The surface covered by the binder is mostly loop. On the target, a VOC domain-containing protein, a short loop bearing histidine, arginine and cysteine and a longer one rich in aromatics, glycines and aspartates formed most of the site, together with a tyrosine and a lysine from the strands.

Target sequence: MKGLIHHIEIYVSNLEESANFWRWFLEGLGYTSYQEWESGCSFKLGDTYIVFVQAEDRFLDVPYHRCRVGLNHLAFHAESRQHVDEMTEKLKSRGVKILYADQHPFAGGDDYYAVYFEDPDRIKVELVAPE

Starting minibinder, 94 residues: GDSDEGLTPAEREEYEDENHLLIGHRLQELLQRARRKRAAGDFGEPLTVSFLVSPALAPRVLRLVARAAAAGDRVSAVRFRNREGRTVVRIAAR

The predicted pose of the binder on its target:
């Protein structure tokens, strides 16, 4: 695998809450559970996996903020525009706020079909349909 | 719209800045596609993309396009209101 991302590891403020959200979302994209231990879990699709780890209490005094130096967002491929639409309705039914709702599904322009939303720590997540 | 309801002033500023950066990224992709099309000898219709934008964001988007044009890209933009009264910026690159 020449330079493809092997895995991403993300520390989260509340692992139970984050795992509930990310398992649901990632399984909807075809990921399966990969690792699970006392302070973390991971999900794998093909040769790439994503890890969520409970941040220790001593690091919770400054919460994540996507506009500070570091990760702004993660973007995932959808199968189709229909897949984006179905996921959008599921996100709404779970009470997840859709970002850029007044521009949805074209916040990235009329040729870019995507939904943007937040995880429990306000990490921005994007699901984008192929052209 | 509904996406910015209940935001504090700081959160609203953050949201508008992220929207501006998203549009900037999409502009760069459009410009790259236009350059590739021209390099391949394809001189057909311009490539276009349209963005629904708030009235406050529209001047910022127009400035992004103006800077790209000043830097040598063959790009222009028009601002208009659609049938629903929403502000649109349409960008064209060749």
């Amino acid at each position: 695998m020449k330079g493809l991302i092997h895995h991403i590891e993300i520390y989260v403020s509340n692992l139970e809450e984050s795992a509930n959200f990310w398992r649901w979302f990632l399984e909807g994209l075809g990921y399966t559970s990969y690792q699970e231990w006392e302070s973390g879990c991971s999900f794998k699709l093909g040769d790439t996996y994503i890890v969520f780890v409970q941040a220790e209490d001593r690091f919770l005094d400054v919460p994540y903020h996507r506009c500070r130096v570091g990760l702004n967002h993660l973007a995932f491929h959808a199968e189709s525009r229909q897949h984006v639409d179905e996921m959008t309705e599921k996100l709404k039914s779970r009470g997840v706020k859709i970002l850029y709702a007044d521009q949805h599904p074209f916040a990235g322009g009329d040729d870019y079909y995507a939904v943007y939303f937040e995880d429990p720590d306000r990490i921005k997540v994007e699901l984008v349909a192929p052209e | 719209g509904d996406s910015d309801e209940g935001l504090t002033p700081a959160e609203r500023e953050e949201y508008e800045d992220e929207n501006h950066l998203l549009i900037g990224h999409r502009l760069q992709e459009l410009l790259q596609r236009a350059r590739r099309k021209r390099a391949a000898g394809d001189f057909g219709e311009p490539l276009t993309v349209s963005f629904l934008v708030s009235p406050a964001l529209a001047p910022r988007v127009l400035r992004l396009v103006a800077r790209a044009a000043a830097a040598g890209d063959r790009v222009s933009a028009v601002r208009f209101r659609n049938r629903e009264g929403r502000t649109v910026v349409r960008i064209a690159a060749r």

All structures and binding outcomes here are computed predictions, with no affinity measurements behind them.

At the start, the binder's first helix ran from E14 and E18, beside the target's H65–C67 loop, past target Y100 to R26 and R33, which paired with target D111. The binder's first strand lay along target G108–D111.

The first variant was R26G/R33K/F51S. Besides the salt bridges from both arginines to target D111, R26 had hydrogen-bonded to the G108 backbone and rested on Y112, while F51 covered target G108 and G109. Binding was predicted to weaken drastically, and no reliable bound structure emerged. Glycine and serine probably stripped away the cover over this loop, and glycine may also have loosened the helix, but the effects could not be separated.

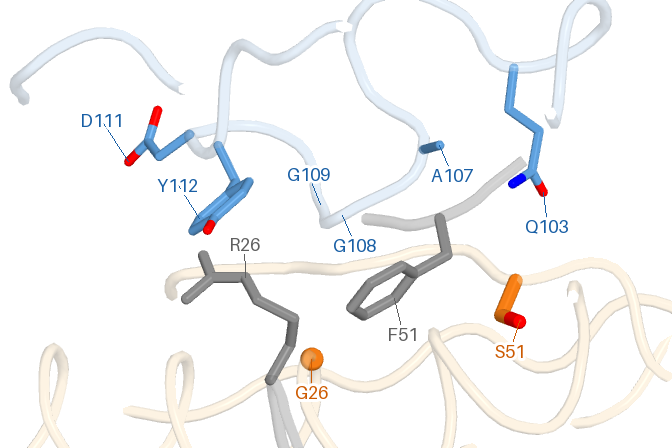
R26G and F51S near target G108, G109, D111 and Y112, with old side chains in gray, new ones in orange and target residues in blue. Dashes in these pictures mark polar contacts in a single prediction; the text counts only contacts that most of the models share.

D2S/E18N replaced a loop aspartate that grazed target A101 and a helix glutamate that lay against target R66 and C67, forming salt bridges to R66 and K124. By the model, this variant was less likely to bind. S2 made no lasting contact, and N18 hydrogen-bonded to target R66 and, through its backbone, Y100. A neutral amide was probably an incomplete substitute for a carboxylate between basic side chains.

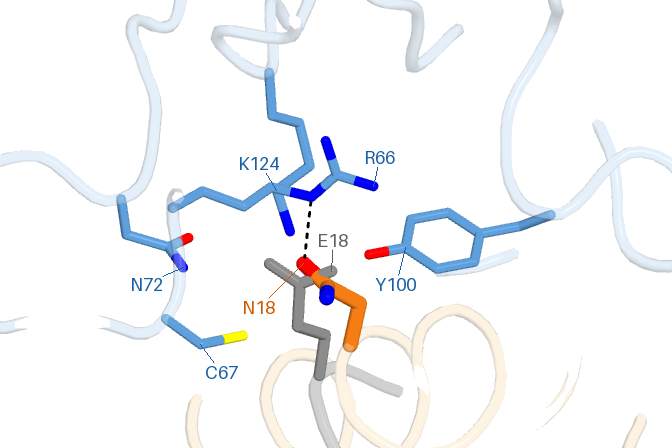
E18N among target R66, C67, Y100 and K124.

A10P/Y15F/N19Y fell within the first helix. A10 had no stable contact, while Y15 and N19 both leaned on target Y100, hydrogen-bonding to its backbone and to Q103, respectively. The combination was predicted to strengthen binding and became the parent sequence. P10 stayed off the target, and F15 kept the Y100 packing without the hydrogen bond. Y19 spread across target Y100, Q103 and A107 and bonded to the A107 backbone. That broader aromatic contact is a plausible reason, although none of these mutations was tried alone.

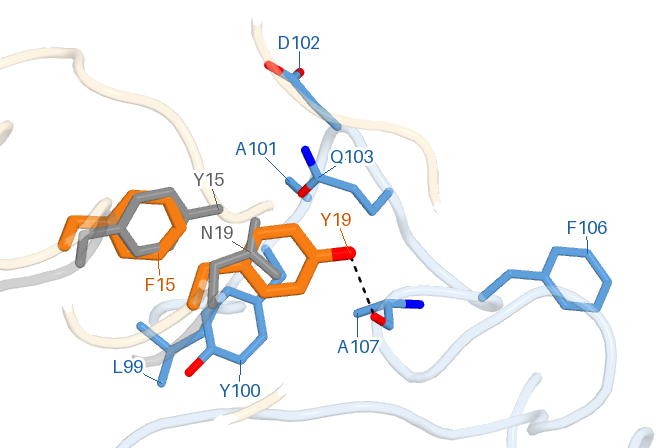
N19Y and Y15F beside target Y100, Q103 and A107.

In the binder's N-terminal loop, D4Y/L7M changed an aspartate with no persistent partner and a leucine that brushed target K97. The pair was predicted to boost binding and was carried forward. M7 made no lasting contact, but the backbone of Y4 hydrogen-bonded to target D102. Since that bond does not use the ring, removing a negative charge may simply have let the loop approach the target's aspartate.

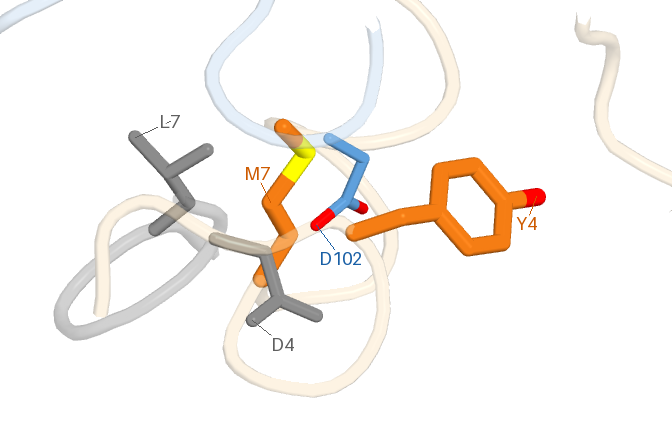
D4Y and L7M with target D102, the old binder laid onto the new pose.

Next came E18D/F43R/P55E. In the parent sequence, E18 engaged target R66, C67 and K124 and also hydrogen-bonded to N72, whereas F43 and P55 had no regular target contacts. Predicted binding diminished sharply. D18 nevertheless kept the salt bridges and the N72 bond, R43 and E55 stayed off the interface, and binder Y4 lost its bond to target D102. The contacts hardly explain so large a drop; aspartate's shorter reach or a disturbed binder fold might.

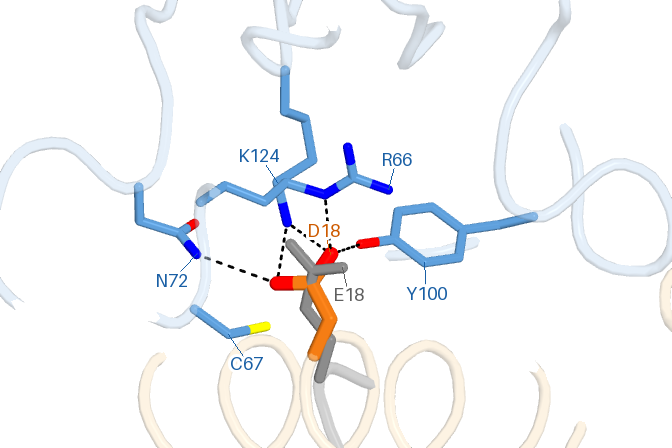
E18D with target R66, N72, Y100 and K124.

E18Y/L22K/L52T altered the same glutamate along with L22, which sat on target Y100 and Y116, and L52, which lay against target Q103. The model made this variant far less likely to bind and could not place it with confidence. Plausibly, the basic patch lost its counter-charge while lysine brought a charge into a spot suited to a nonpolar side chain.

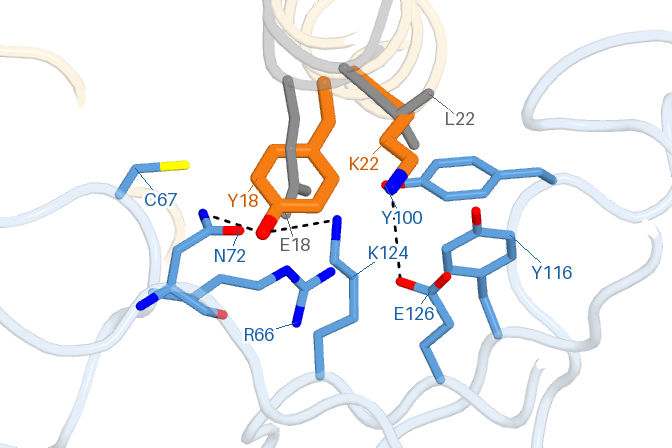
E18Y and L22K near target R66, Y100, Y116 and K124.

E18D/Y19G/R86K involved the glutamate at the basic patch, the tyrosine spanning target Y100, Q103 and A107, and a third-strand arginine bonded to the target D102 backbone. Together they were predicted to weaken binding greatly. D18 and G19 only skimmed target Y100, and K86 found no stable partner. Because D18 had kept its salt bridges earlier, their loss here suggests that the accompanying mutations, perhaps the glycine especially, unseated the helix.

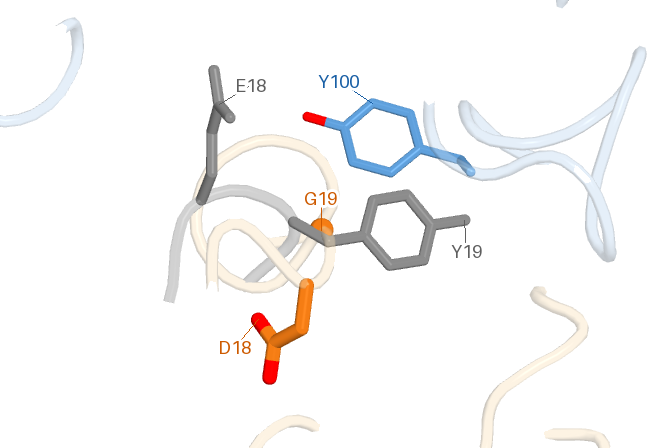
E18D and Y19G beside target Y100, the old binder laid onto the new pose.

Neither glutamate replaced in E5A/E16D, one in the N-terminal loop and one in the first helix, had a consistent target contact. The variant was more likely to bind, by the model, and became the new parent sequence. A5 lightly touched target D102, D16 remained uninvolved, and the binder's L52 backbone regained a hydrogen bond to target Q103 that the starting design had made. Less repulsion near D102 could have contributed, though the contacts offer only thin evidence.

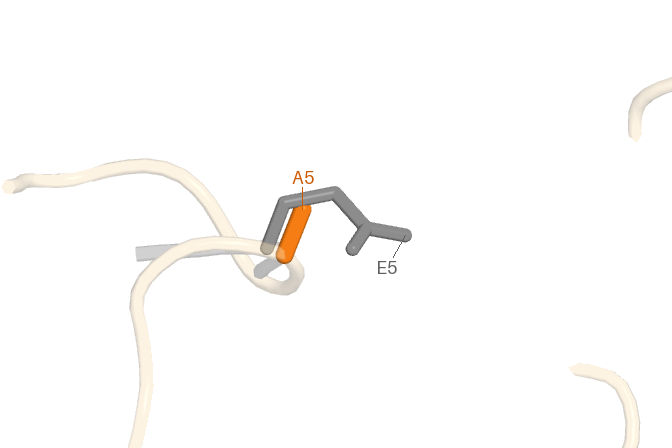
E5A, with no target residue close enough to be drawn.

S3D/F15E exchanged a serine that grazed target D102 and the phenylalanine resting on target Y100. It was predicted to diminish binding. D3 brushed target A101 and D102, and E15 still lay against Y100, now bonding to its backbone, but binder Y4 and L52 lost their backbone hydrogen bonds. Added acids near D102, or the loss of a ring against Y100, may have outweighed the new bond.

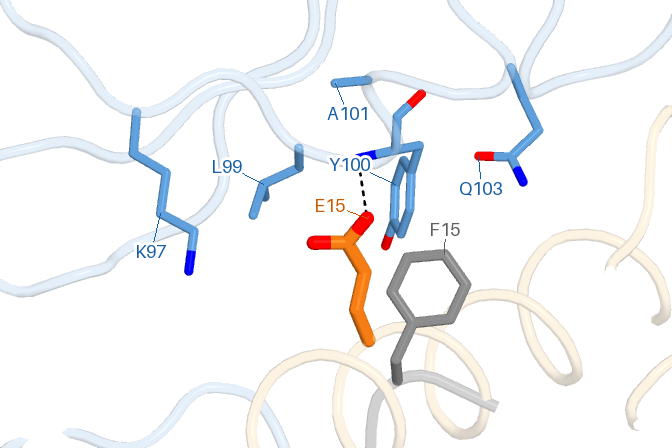
F15E near target K97, Y100 and Q103.

That serine changed again in S3R/V49I, together with a first-strand valine lying on target G109. The prediction was for much weaker binding. Yet I49 kept the G109 contact, and binder R3 and R86 both formed salt bridges with target D102, while the backbone-mediated bonds linking Y4 and R86 to D102 disappeared. These contacts do not readily account for the size of the loss, and they show that new salt bridges need not improve a prediction.

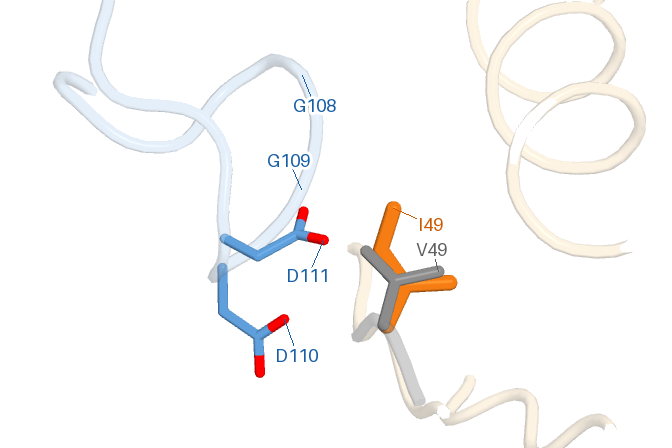
V49I alongside target G108, G109, D110 and D111.

F15N/T48R replaced the ring on target Y100 and a strand threonine at the fringe of target D110 and D111. Modelled binding weakened. N15 left Y100 and merely grazed target R66, R48 made only glancing contact with target D111, and the backbone bonds from binder Y4 and L52 were lost. The missing aromatic packing seems the likeliest cause.

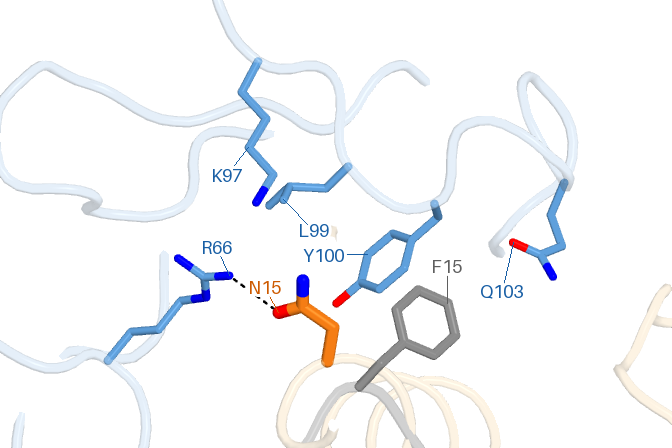
F15N with target R66, Y100 and Q103.

In A5S/E18R/S50N, the outgoing alanine had brushed target D102, the glutamate had paired with target R66 and K124, and the serine had held target D110 through backbone and side-chain hydrogen bonds. This variant was far less likely to bind, by the model. There was no trustworthy pose to inspect, but an arginine facing R66 and K124 would be expected to repel them.

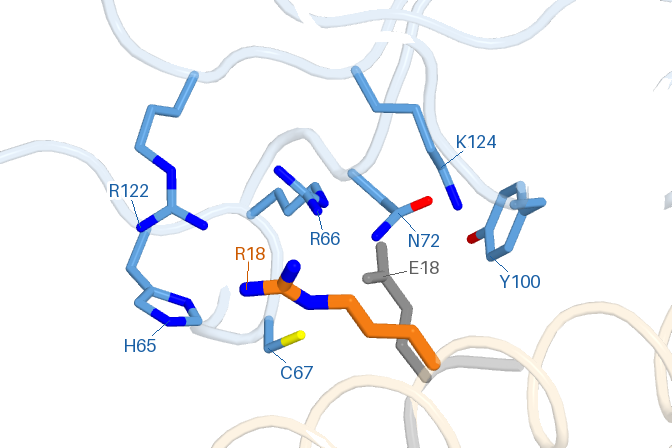
E18R near target R66, R122 and K124, the variant laid onto the earlier design's pose.

E18Y/L22M changed the salt-bridging glutamate and the leucine against target Y100 and Y116. It was predicted to diminish binding severely. M22 retained both tyrosine contacts and reached target A107, whereas Y18 touched only target C67, and binder E14 lost its bond to target H65. With the packing at position 22 preserved, the missing polar network at 18 is the stronger suspect.

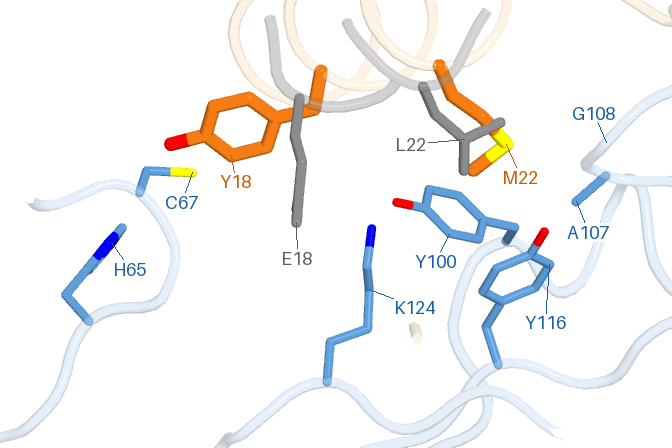
E18Y and L22M among target C67, Y100, A107 and Y116.

F15L/E18R substituted neighbors on one helix face, the ring on target Y100 and the acid between target R66 and K124. Predicted binding weakened steeply, leaving no dependable model of the complex. Charge reversal at the basic patch again offers an explanation, although the leucine's share is unknown.

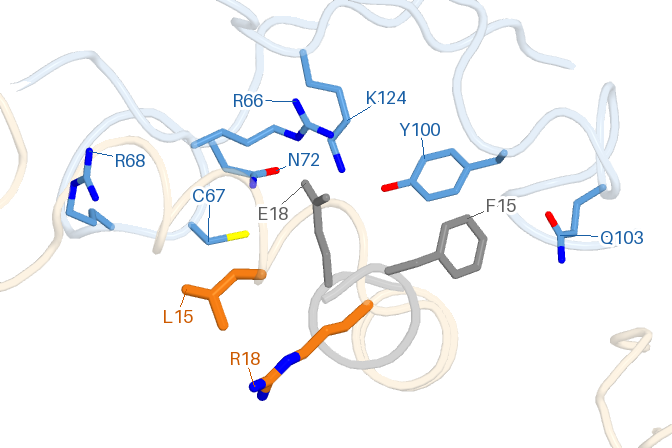
E18R and F15L near target R66, Y100 and K124, the variant laid onto the earlier design's pose.

E18I/R26F/V49H spanned the site. E18 had met the basic patch, R26 had engaged target G108, D111 and Y112, and V49 had covered target G109. The model judged binding much less likely and settled on no convincing arrangement. Neither isoleucine nor phenylalanine can form a salt bridge, so charge pairing was presumably lost at both target loops.

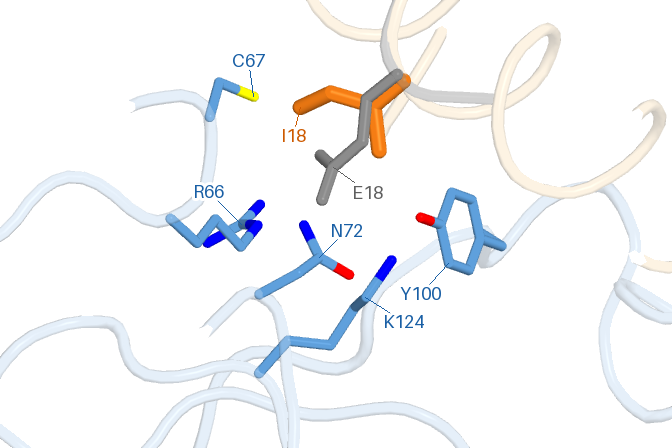
E18I with target R66, C67, N72 and K124, the variant laid onto the earlier design's pose.

F15I/E18M returned to the binder's partners for target Y100 and for R66, N72 and K124. Binding was predicted to be greatly diminished. I15 had no lasting contact, and M18 lay against target R66 and C67 without the salt bridges or the N72 bond. Binder Y4 and L52 also lost their backbone bonds. Methionine has roughly glutamate's reach, which suggests that filling this space was not enough.

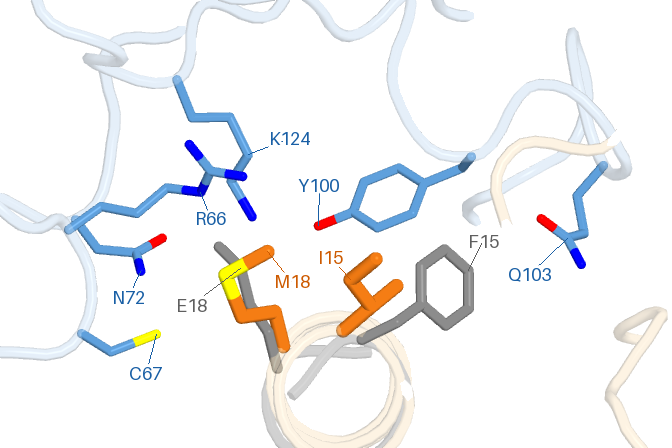
E18M and F15I beside target R66, C67, Y100 and K124.

D2M/F15Y/Y19L replaced an aspartate loosely touching target K97, I98 and A101, plus both rings on target Y100, of which Y19 also bonded to the A107 backbone. Predicted binding was essentially unchanged, and the parent sequence was retained. M2 had no stable contact. L19 kept target Y100 and Q103 but lost A107, while Y15 added hydrogen bonds to target Q103 and the D102 backbone. Binder E18 shifted its packing to Y100, and E14 lost its bond to target H65. Gains and losses apparently balanced.

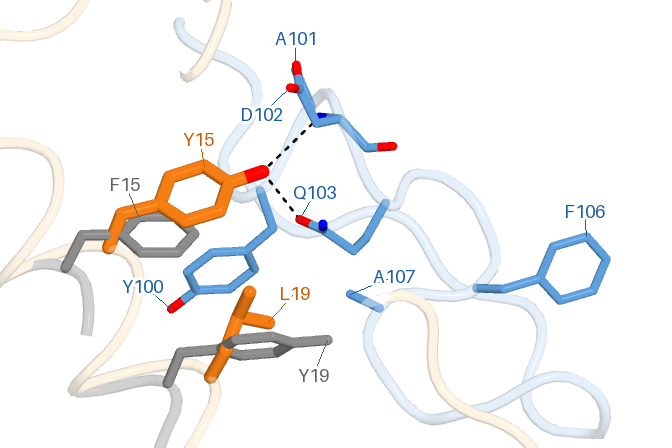
Y19L and F15Y near target Y100, D102, Q103 and A107.

The best design overall was therefore the parent sequence established by E5A/E16D. It carried D4Y/E5A/L7M/A10P/Y15F/E16D/N19Y, had a confidently modelled interface, and was far more likely to bind than the start, by the model.

Final sequence: GDSYAGMTPPEREEFDDEYHLLIGHRLQELLQRARRKRAAGDFGEPLTVSFLVSPALAPRVLRLVARAAAAGDRVSAVRFRNREGRTVVRIAAR

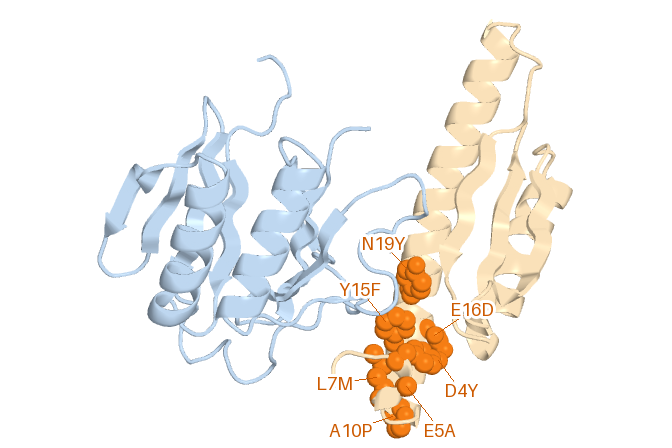
The whole final complex, with the target in pale blue, the binder in pale orange and side chains that differ from the start as orange spheres.

For this target, the predictions favored glutamate at binder position 18, reaching target R66, K124 and N72. Every variant that replaced it fared worse, even with aspartate, though each carried other mutations too. Around target Y100 they favored an aromatic ring at binder 15, a bulky residue at 19 (tyrosine, or leucine in the company of Y15) and a nonpolar leucine at 22. Along target G108–D111, the best design kept binder R26 and R33 for charge pairing, V49 and F51 over the glycines, and S50 for hydrogen bonds. Near target D102 and Q103, the predictions favored uncharged residues at binder 4 and 5 and backbone-mediated bonds involving Y4, L52 and R86. They disfavored combinations that put a basic or hydrophobic residue at 18, glycine at 19 or 26, lysine at 22, or a nonaromatic residue at 15.